Side-chain replacements in a minibinder against RNA 2',3'-cyclic phosphodiesterase

The target was a bacterial RNA 2',3'-cyclic phosphodiesterase.

Target sequence: MIRLFVALSLPAGLRQRLALMGGGIPGAKWVETDNLHLTLRFIGEVEEGLMEDIDDALLGVDSDPFELTLAGVGHWETRGKANALWAGVEKSPELLHLHDRVEAALVRTGLPPEPRKFAPHVTLARLKNPPATRVGDFLREHGPFRAPPFAVQGFALYSSILGATGPTYREEAFYPLPASG

Starting binder sequence: QPLTSAERKAQLQAQINILWDELHEAIQAYFQYEPEPSSEIERALREAFEAEDARIDAEMDALEEELRRQ

In silico complex, binder last:
């Protein structure tokens, strides 16, 4: 079994800027700088044979390169308790199109379709029972966040190995935009 | 041969870290997409996520309590 996801990497400077938001919230597990990314599709555990089919399908995905801007911060919650903090992504028809193409390719390999609407974001932290005031302070302090746009020139297939010191992400494949032919 | 206190603390911390990664995956699987009200599929996904979140929360609480006793 191998654990997979499809994502966009972020420029090193942007990752460093996002990491500076970290700290100061009890109950938070902050995503390490090198692990910050924009997930296009979380796949989960699959048999290694299926990874080859996934790679073949993703090679067929094509679009023009485009730019993205991260802007704003937010949180998710379940039953009134915050469980994640994230950086937002400015609306991008190009990103939604890429996501839809990746989704369609993955469904053709036998992965289940996702009928819900894609919600692009960059996860900053996972939260367990954080003080609500500290989450509120974070959201107010970083609400004006807006980074310069960055180029999306490809996407990648990552594997994840869960370990005692946190996840290790390995880029299994990179798919340039436009496709190399 | 029983674990030393330091070895037991390291073992518990490793188990807690794995639960954090499981929580990340559960959050990604559910919140990567906008909820659709009144969908039977959405309700099933939400219930599965809430059950997994509750399981991880309880297991993490137990490990954290054990770690405090070490």
């Amino acid at each position: 079994m191998i654990r997979l996801f499809v994502a966009l990497s972020l420029p090193a400077g942007l990752r460093q800027r996002l990491a500076l938001m970290g700290g100061g919230i009890p109950g938070a597990k902050w995503v390490e700088t090198d692990n910050l990314h924009l997930t296009l599709r979380f796949i989960g555990e699959v048999e290694e044979g299926l990874m080859e089919d996934i790679d073949d399908a993703l090679l067929g995905v094509d679009s023009d390169p485009f730019e993205l801007t991260l802007a704003g911060v937010g949180h998710w919650e379940t039953r009134g308790k915050a469980n994640a903090l994230w950086a937002g992504v400015e609306k991008s028809p190009e990103l939604l199109h890429l996501h839809d193409r990746v989704e369609a390719a993955l469904v053709r390999t036998g992965l289940p379709p996702e009928p819900r609407k894609f919600a692009p974001h960059v996860t900053l932290a996972r939260l367990k029972n954080p003080p609500a005031t500290r989450v509120g302070d974070f959201l107010r302090e970083h609400g004006p966040f807006r980074a310069p746009p960055f180029a999306v020139q490809g996407f990648a297939l990552y594997s994840s190995i869960l370990g005692a010191t946190g996840p290790t992400y390995r880029e299994e494949a990179f798919y340039p935009l436009p496709a190399s032919g | 041969q029983p674990l030393t206190s330091a070895e037991r603390k390291a073992q518990l911390q490793a188990q807690i870290n794995i639960l954090w990664d499981e929580l990340h995956e559960a959050i990604q699987a559910y919140f990567q997409y906008e909820p659709e009200p009144s969908s039977e599929i959405e309700r099933a996904l939400r219930e599965a996520f809430e059950a997994e979140d509750a399981r991880i929360d309880a297991e993490m609480d137990a490990l954290e309590e054990e770690l405090r006793r070490q």

All structures and binding changes were computed by structure prediction rather than measured.

1. The starting binder served as the first template and received F31V/E64S. F31, in helix 1, had rested against target W76, while E64, in helix 2, had formed a salt bridge with target K128. Predicted binding was far weaker. The mutant could not be placed reliably on the target. Loss of the aromatic ring, the charge or both may have been responsible.

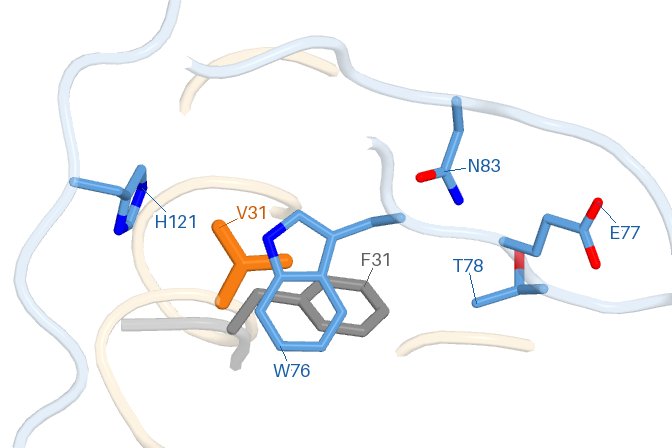
F31V beside target W76, T78 and N83, with the old side chain in gray, the new one in orange and target residues in blue. Dashes in these pictures mark polar contacts in a single prediction; only those that persist from model to model count as bonds in the text.

2. H24E/Y30E altered helix 1, where H24 had lain against target T123 and R126, and the backbone of Y30 had hydrogen-bonded to target R116. The mutant came out far behind in the prediction. No dependable arrangement emerged, suggesting that acids near these arginines could not stand in for the two rings.

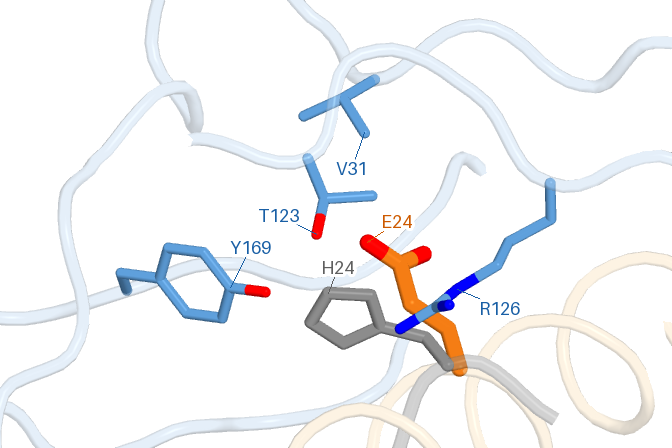
H24E with target T123, R126 and Y169.

3. E64D shortened the helix 2 acid that had paired with target K128. The modelled interface deteriorated sharply, and the binder's position became uncertain. Aspartate may have been too short to reach the lysine, although one contact hardly explains so large an effect.

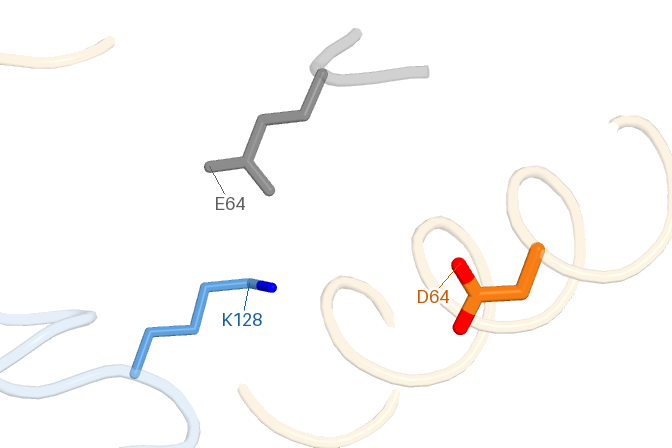
E64D near target K128, superimposed on the template's pose.

4. E34D/E36I changed the loop between the helices. E34 had touched target K117 and shared a backbone hydrogen bond with it, whereas E36 had only grazed target P115 and R116. Predicted binding was much weaker, and the template stayed unchanged. No credible complex was obtained. Both replacements have different backbone preferences from glutamate, so either might have distorted the loop.

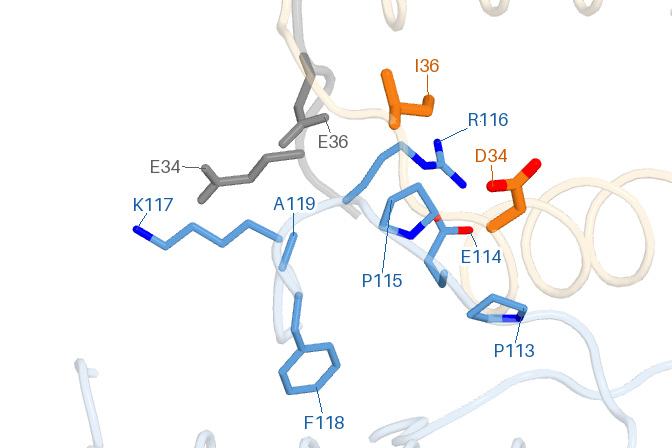
E34D/E36I beside target P115, R116 and K117, superimposed on the template's pose.

5. F31Y added a hydroxyl to the helix 1 ring that had leaned on target W76. The modelled interface improved, and this mutant became the template. Y31 kept that contact, packed against target N83, and hydrogen-bonded to target T78, N83 and the backbone of E77. Elsewhere, binder E34 gained contact with target A119, while contacts with target A164 and P167 loosened. Tyrosine probably suited this site because it served both an aromatic neighbor and the polar groups beside it.

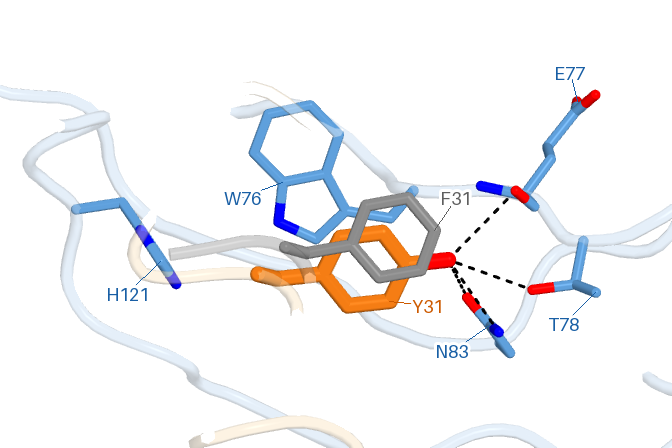
F31Y with target W76, E77, T78 and N83.

6. A29G/D57F removed a helix 1 methyl group that had touched target F42 and a helix 2 salt bridge to target K128. Predicted binding was essentially unchanged, and the mutant was set aside. G29 scarcely reached target F42 and R116, while F57 lay against target K128. Either both replacements were neutral, or a gain from one offset a loss from the other.

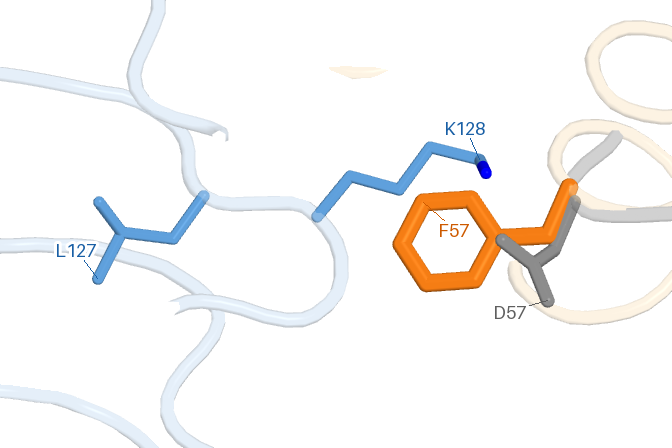
D57F with target L127 and K128.

7. H24Q/Q32T replaced two residues of helix 1. H24 had contacted target R126. Q32 had touched target R41 and F42, hydrogen-bonded to the latter's backbone, and made a backbone-to-backbone bond with target A119. The mutant came out ahead in the prediction and became the template. Q24 stayed against target R126 and hydrogen-bonded to both it and target Y169. T32 kept the backbone bond and settled against target T39 and F118, while binder I27 and Q28 gained packing on target A84 and T39, respectively. The new polar bonds or a closer fit around the compact threonine could have helped, but their effects were not separated.

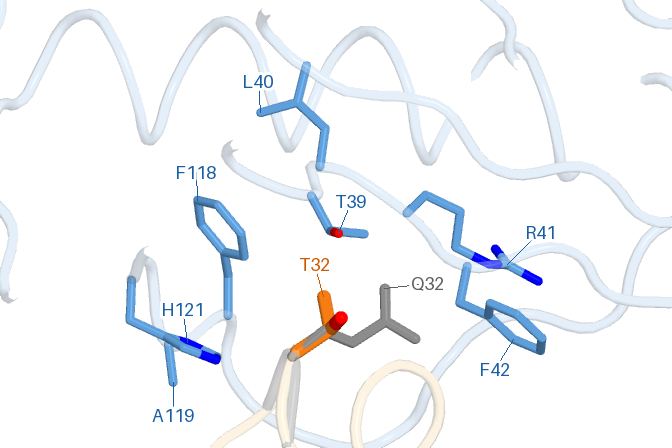
Q32T among target T39, R41, F42, F118 and A119.

8. In Y33F/M60Q, the loop tyrosine that had contacted target E114, R116, K117 and F118 lost its hydroxyl, and a helix 2 methionine lying against target K128 became an amide. Predicted binding fell steeply. With no trustworthy placement, the cause remained open: the hydroxyl, the methionine's nonpolar surface or both may have mattered.

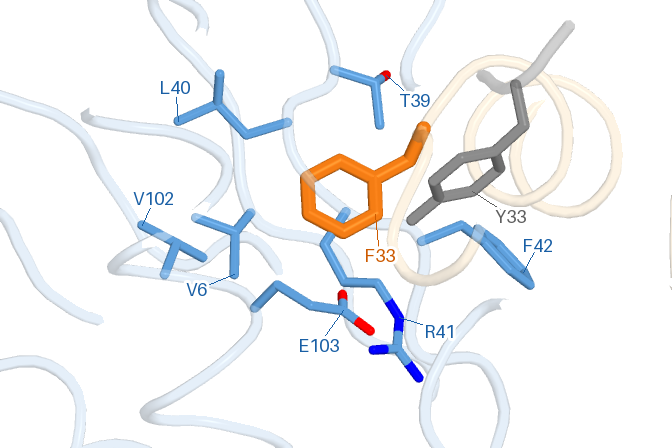
Y33F with target T39, L40, R41 and F42, superimposed on the template's pose.

9. F49N put a small polar side chain in helix 2 where phenylalanine had touched target T78. This mutant finished far behind the template in the prediction, without a well-defined binding position. Asparagine offers little hydrophobic surface and is a poor helix former, so it may have unsettled the binder's own fold as well as the contact.

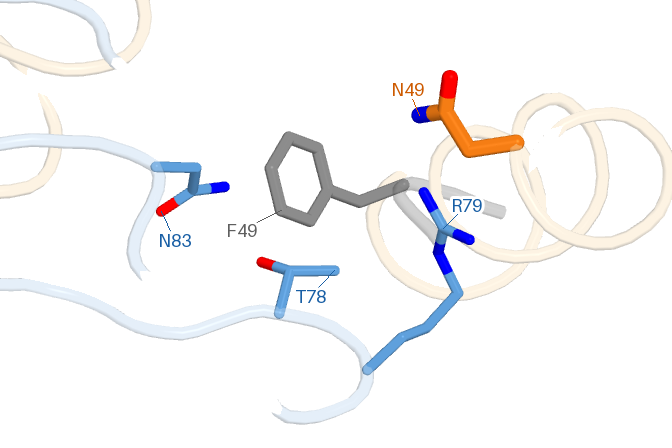
F49N near target T78, R79 and N83, superimposed on the template's pose.

10. D53E/D57F replaced two aspartates of helix 2. D53 had touched target T78 and formed a salt bridge with target R79, and D57 had paired with target K128. Predicted binding was stronger, and both replacements entered the template. E53 hydrogen-bonded to target N83, and F57 packed against target K128, presumably along its hydrocarbon stem. Binder W20 gained a backbone hydrogen bond to target R126 but left target L127, and binder Y31 lost its bond to target E77. Because D57F had brought no net gain alongside A29G, either glutamate's longer reach helped here or glycine had masked a benefit of the ring.

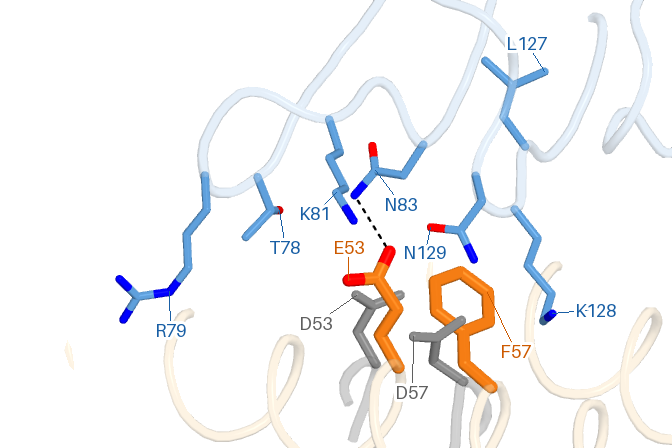
D53E/D57F with target T78, R79, N83 and K128.

11. E53R/D61L removed two acids from helix 2: E53, which had hydrogen-bonded to target N83, and D61, which had formed a salt bridge with target K128. The modelled interface deteriorated severely, leaving no reliable contacts to inspect. A more positive helix was plausibly a poor match for a surface bearing target R79 and K128.

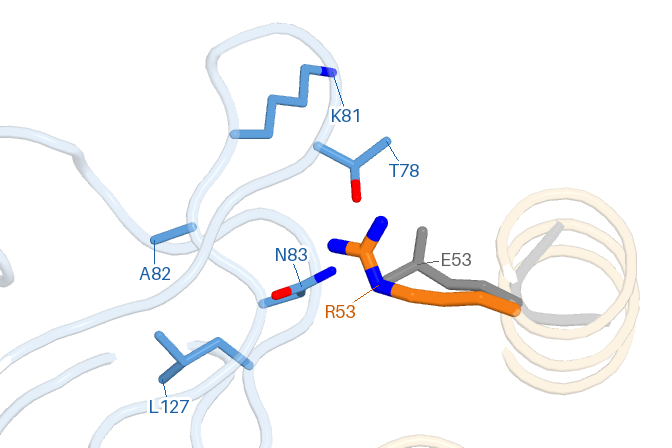
E53R near target T78, K81 and N83, superimposed on the template's pose.

12. E25Y introduced a ring in helix 1 where glutamate had paired with target R3 and touched target F42. The prediction put the mutant about level with the template, which was retained. Y25 packed against both target residues, and binder Y33 gained packing and a hydrogen bond with target F42. These gains apparently balanced the loss of the salt bridge and of some packing on target T39, P115 and R116.

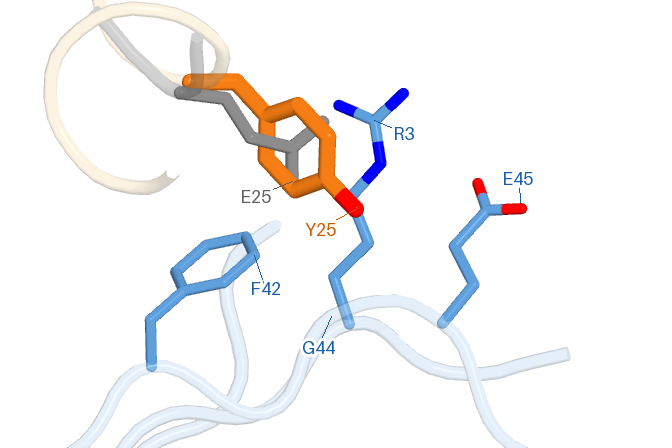
E25Y with target R3 and F42.

13. F57W enlarged the helix 2 ring that had rested on target K128. Predicted binding was far weaker. W57 reached target L127 as well as K128, and binder E53 gained a hydrogen bond to target T78. However, binder W20, D21 and Y31 lost their hydrogen bonds to target R126, G163 and N83, respectively. The bulkier ring probably shifted the binder, gaining local contact at a cost across the interface.

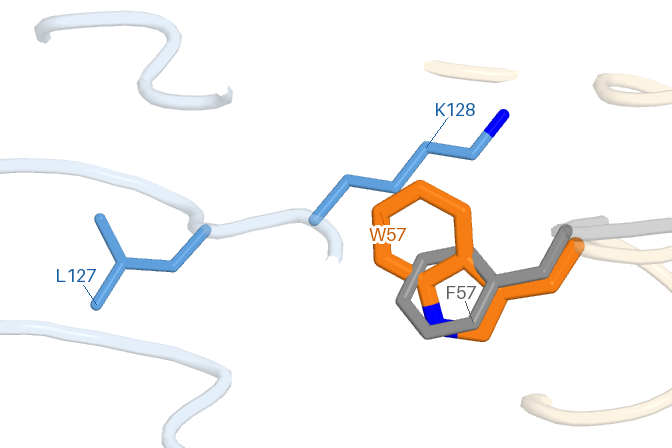
F57W with target L127 and K128.

14. Q24K/Y30N changed two helix 1 residues that had lain against arginines, Q24 on target R126 and Y30 on target R116, which its backbone also hydrogen-bonded. The mutant fell far behind in the prediction and could not be positioned with any certainty. Lysine may have been repelled by target R126. Alternatively, as in mutant 2, losing the Y30 ring may have been the costly change.

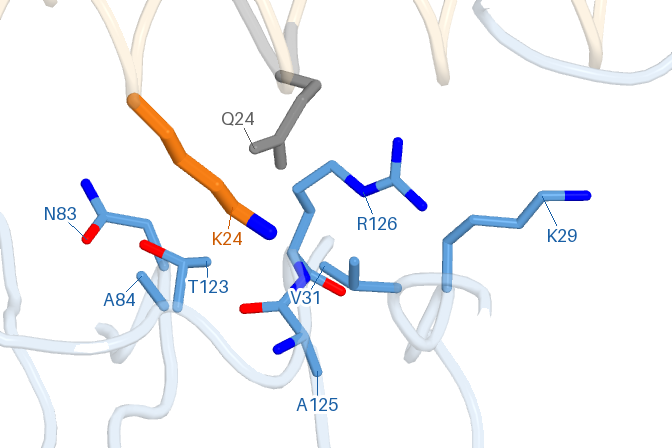
Q24K near target K29, T123 and R126, superimposed on the template's pose.

15. D61P placed proline in helix 2 where aspartate had formed a salt bridge with target K128. A large deterioration of the modelled interface followed. P61 made no persistent target contact. Although binder E53 gained a hydrogen bond to target T78, binder A29 lost its backbone bond to target R116, and binder E34 left target A119. Proline lacks the amide hydrogen needed within a helix, so distortion probably compounded the loss of charge.

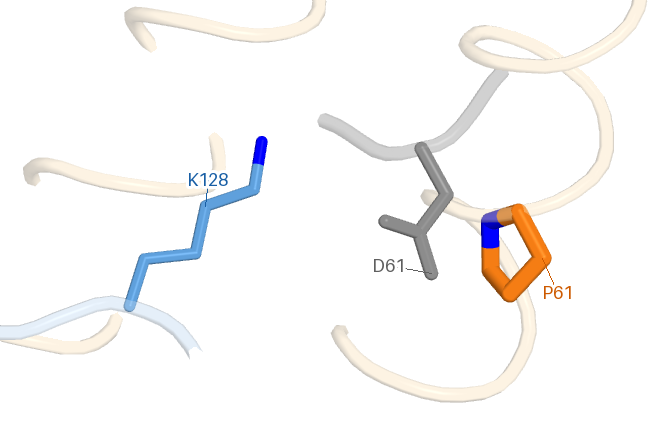
D61P with target K128.

16. E64D was introduced again, now in the current template, where E64 of helix 2 still paired with target K128. Predicted binding hardly changed, and the replacement was not kept. D64 had no lasting contact with the target, so this salt bridge appeared dispensable here. The contrast with mutant 3 suggests that the intervening replacements had made the interface less dependent on it.

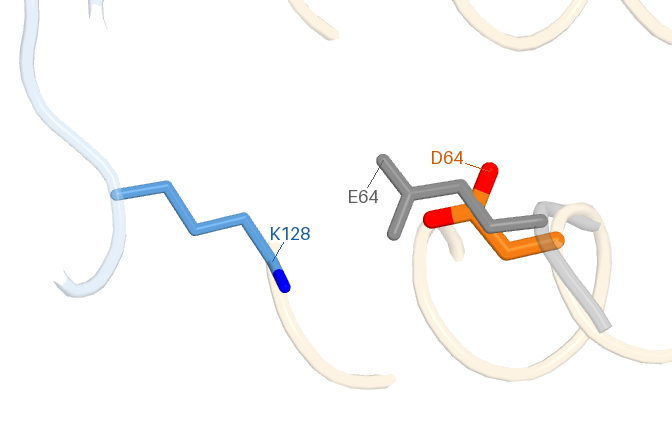
E64D with target K128.

17. A29Y/F57R altered both helices. A29 had touched target F42 and hydrogen-bonded through its backbone to target R116, while F57 had lain on target K128. Predicted binding was much weaker. Y29 still met target F42 and hydrogen-bonded to target E114, but R57 found no steady partner. Binder I41 gained contact with target P115, whereas binder W20 lost its bond to target R126 and binder T32 left target T39. Repulsion between R57 and the target lysine, or crowding by Y29, could have displaced the binder.

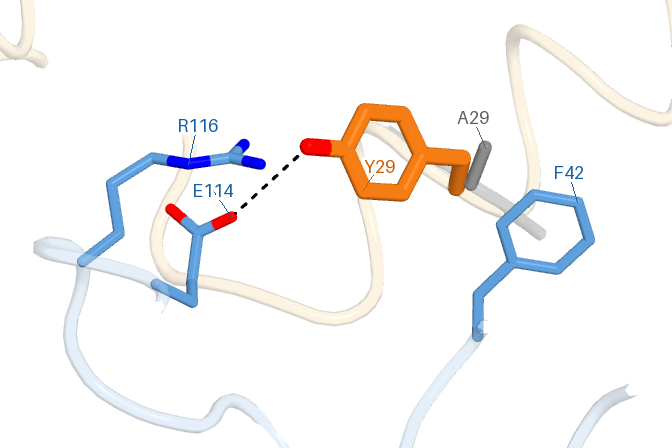
A29Y with target F42, E114 and R116.

The best design was mutant 10, which carried H24Q/F31Y/Q32T/D53E/D57F relative to the starting binder. Its predicted binding was far stronger than at the start, and its interface was modelled with confidence.

Final binder sequence: QPLTSAERKAQLQAQINILWDELQEAIQAYYTYEPEPSSEIERALREAFEAEEARIFAEMDALEEELRRQ

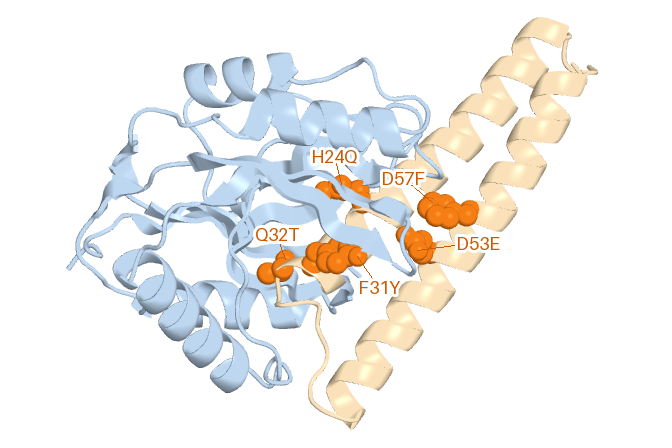
The whole final complex, with the target in pale blue, the binder in pale orange and side chains that differ from the start as orange spheres.

In helix 1, the predictions favored tyrosine at binder position 31, offering a ring to target W76 and a hydroxyl to target N83. This was the only gain traced to a single replacement. They also favored a neutral amide at 24, beside target R126, together with a compact threonine at 32 against target T39 and F118. Position 25 accepted either glutamate or tyrosine. Binder W20, D21 and Q28 made extensive contacts but were never varied. Binder Y30, Y33 and E34 held the target loop around R116 and K117, and all mutants that changed them fared badly, though each carried a second replacement.

In helix 2, the predictions favored glutamate at 53, reaching target N83, combined with phenylalanine at 57. Binder F57 and M60 gave target K128 nonpolar packing, while binder D61 and E64 supplied negative charge, the latter tolerating shortening only in the improved template. The changes to avoid, on these predictions, were tryptophan at 57, asparagine in place of F49, proline at 61 and, on the less certain evidence of paired replacements, positive charges at 24, 53 or 57, close to the target's own basic residues.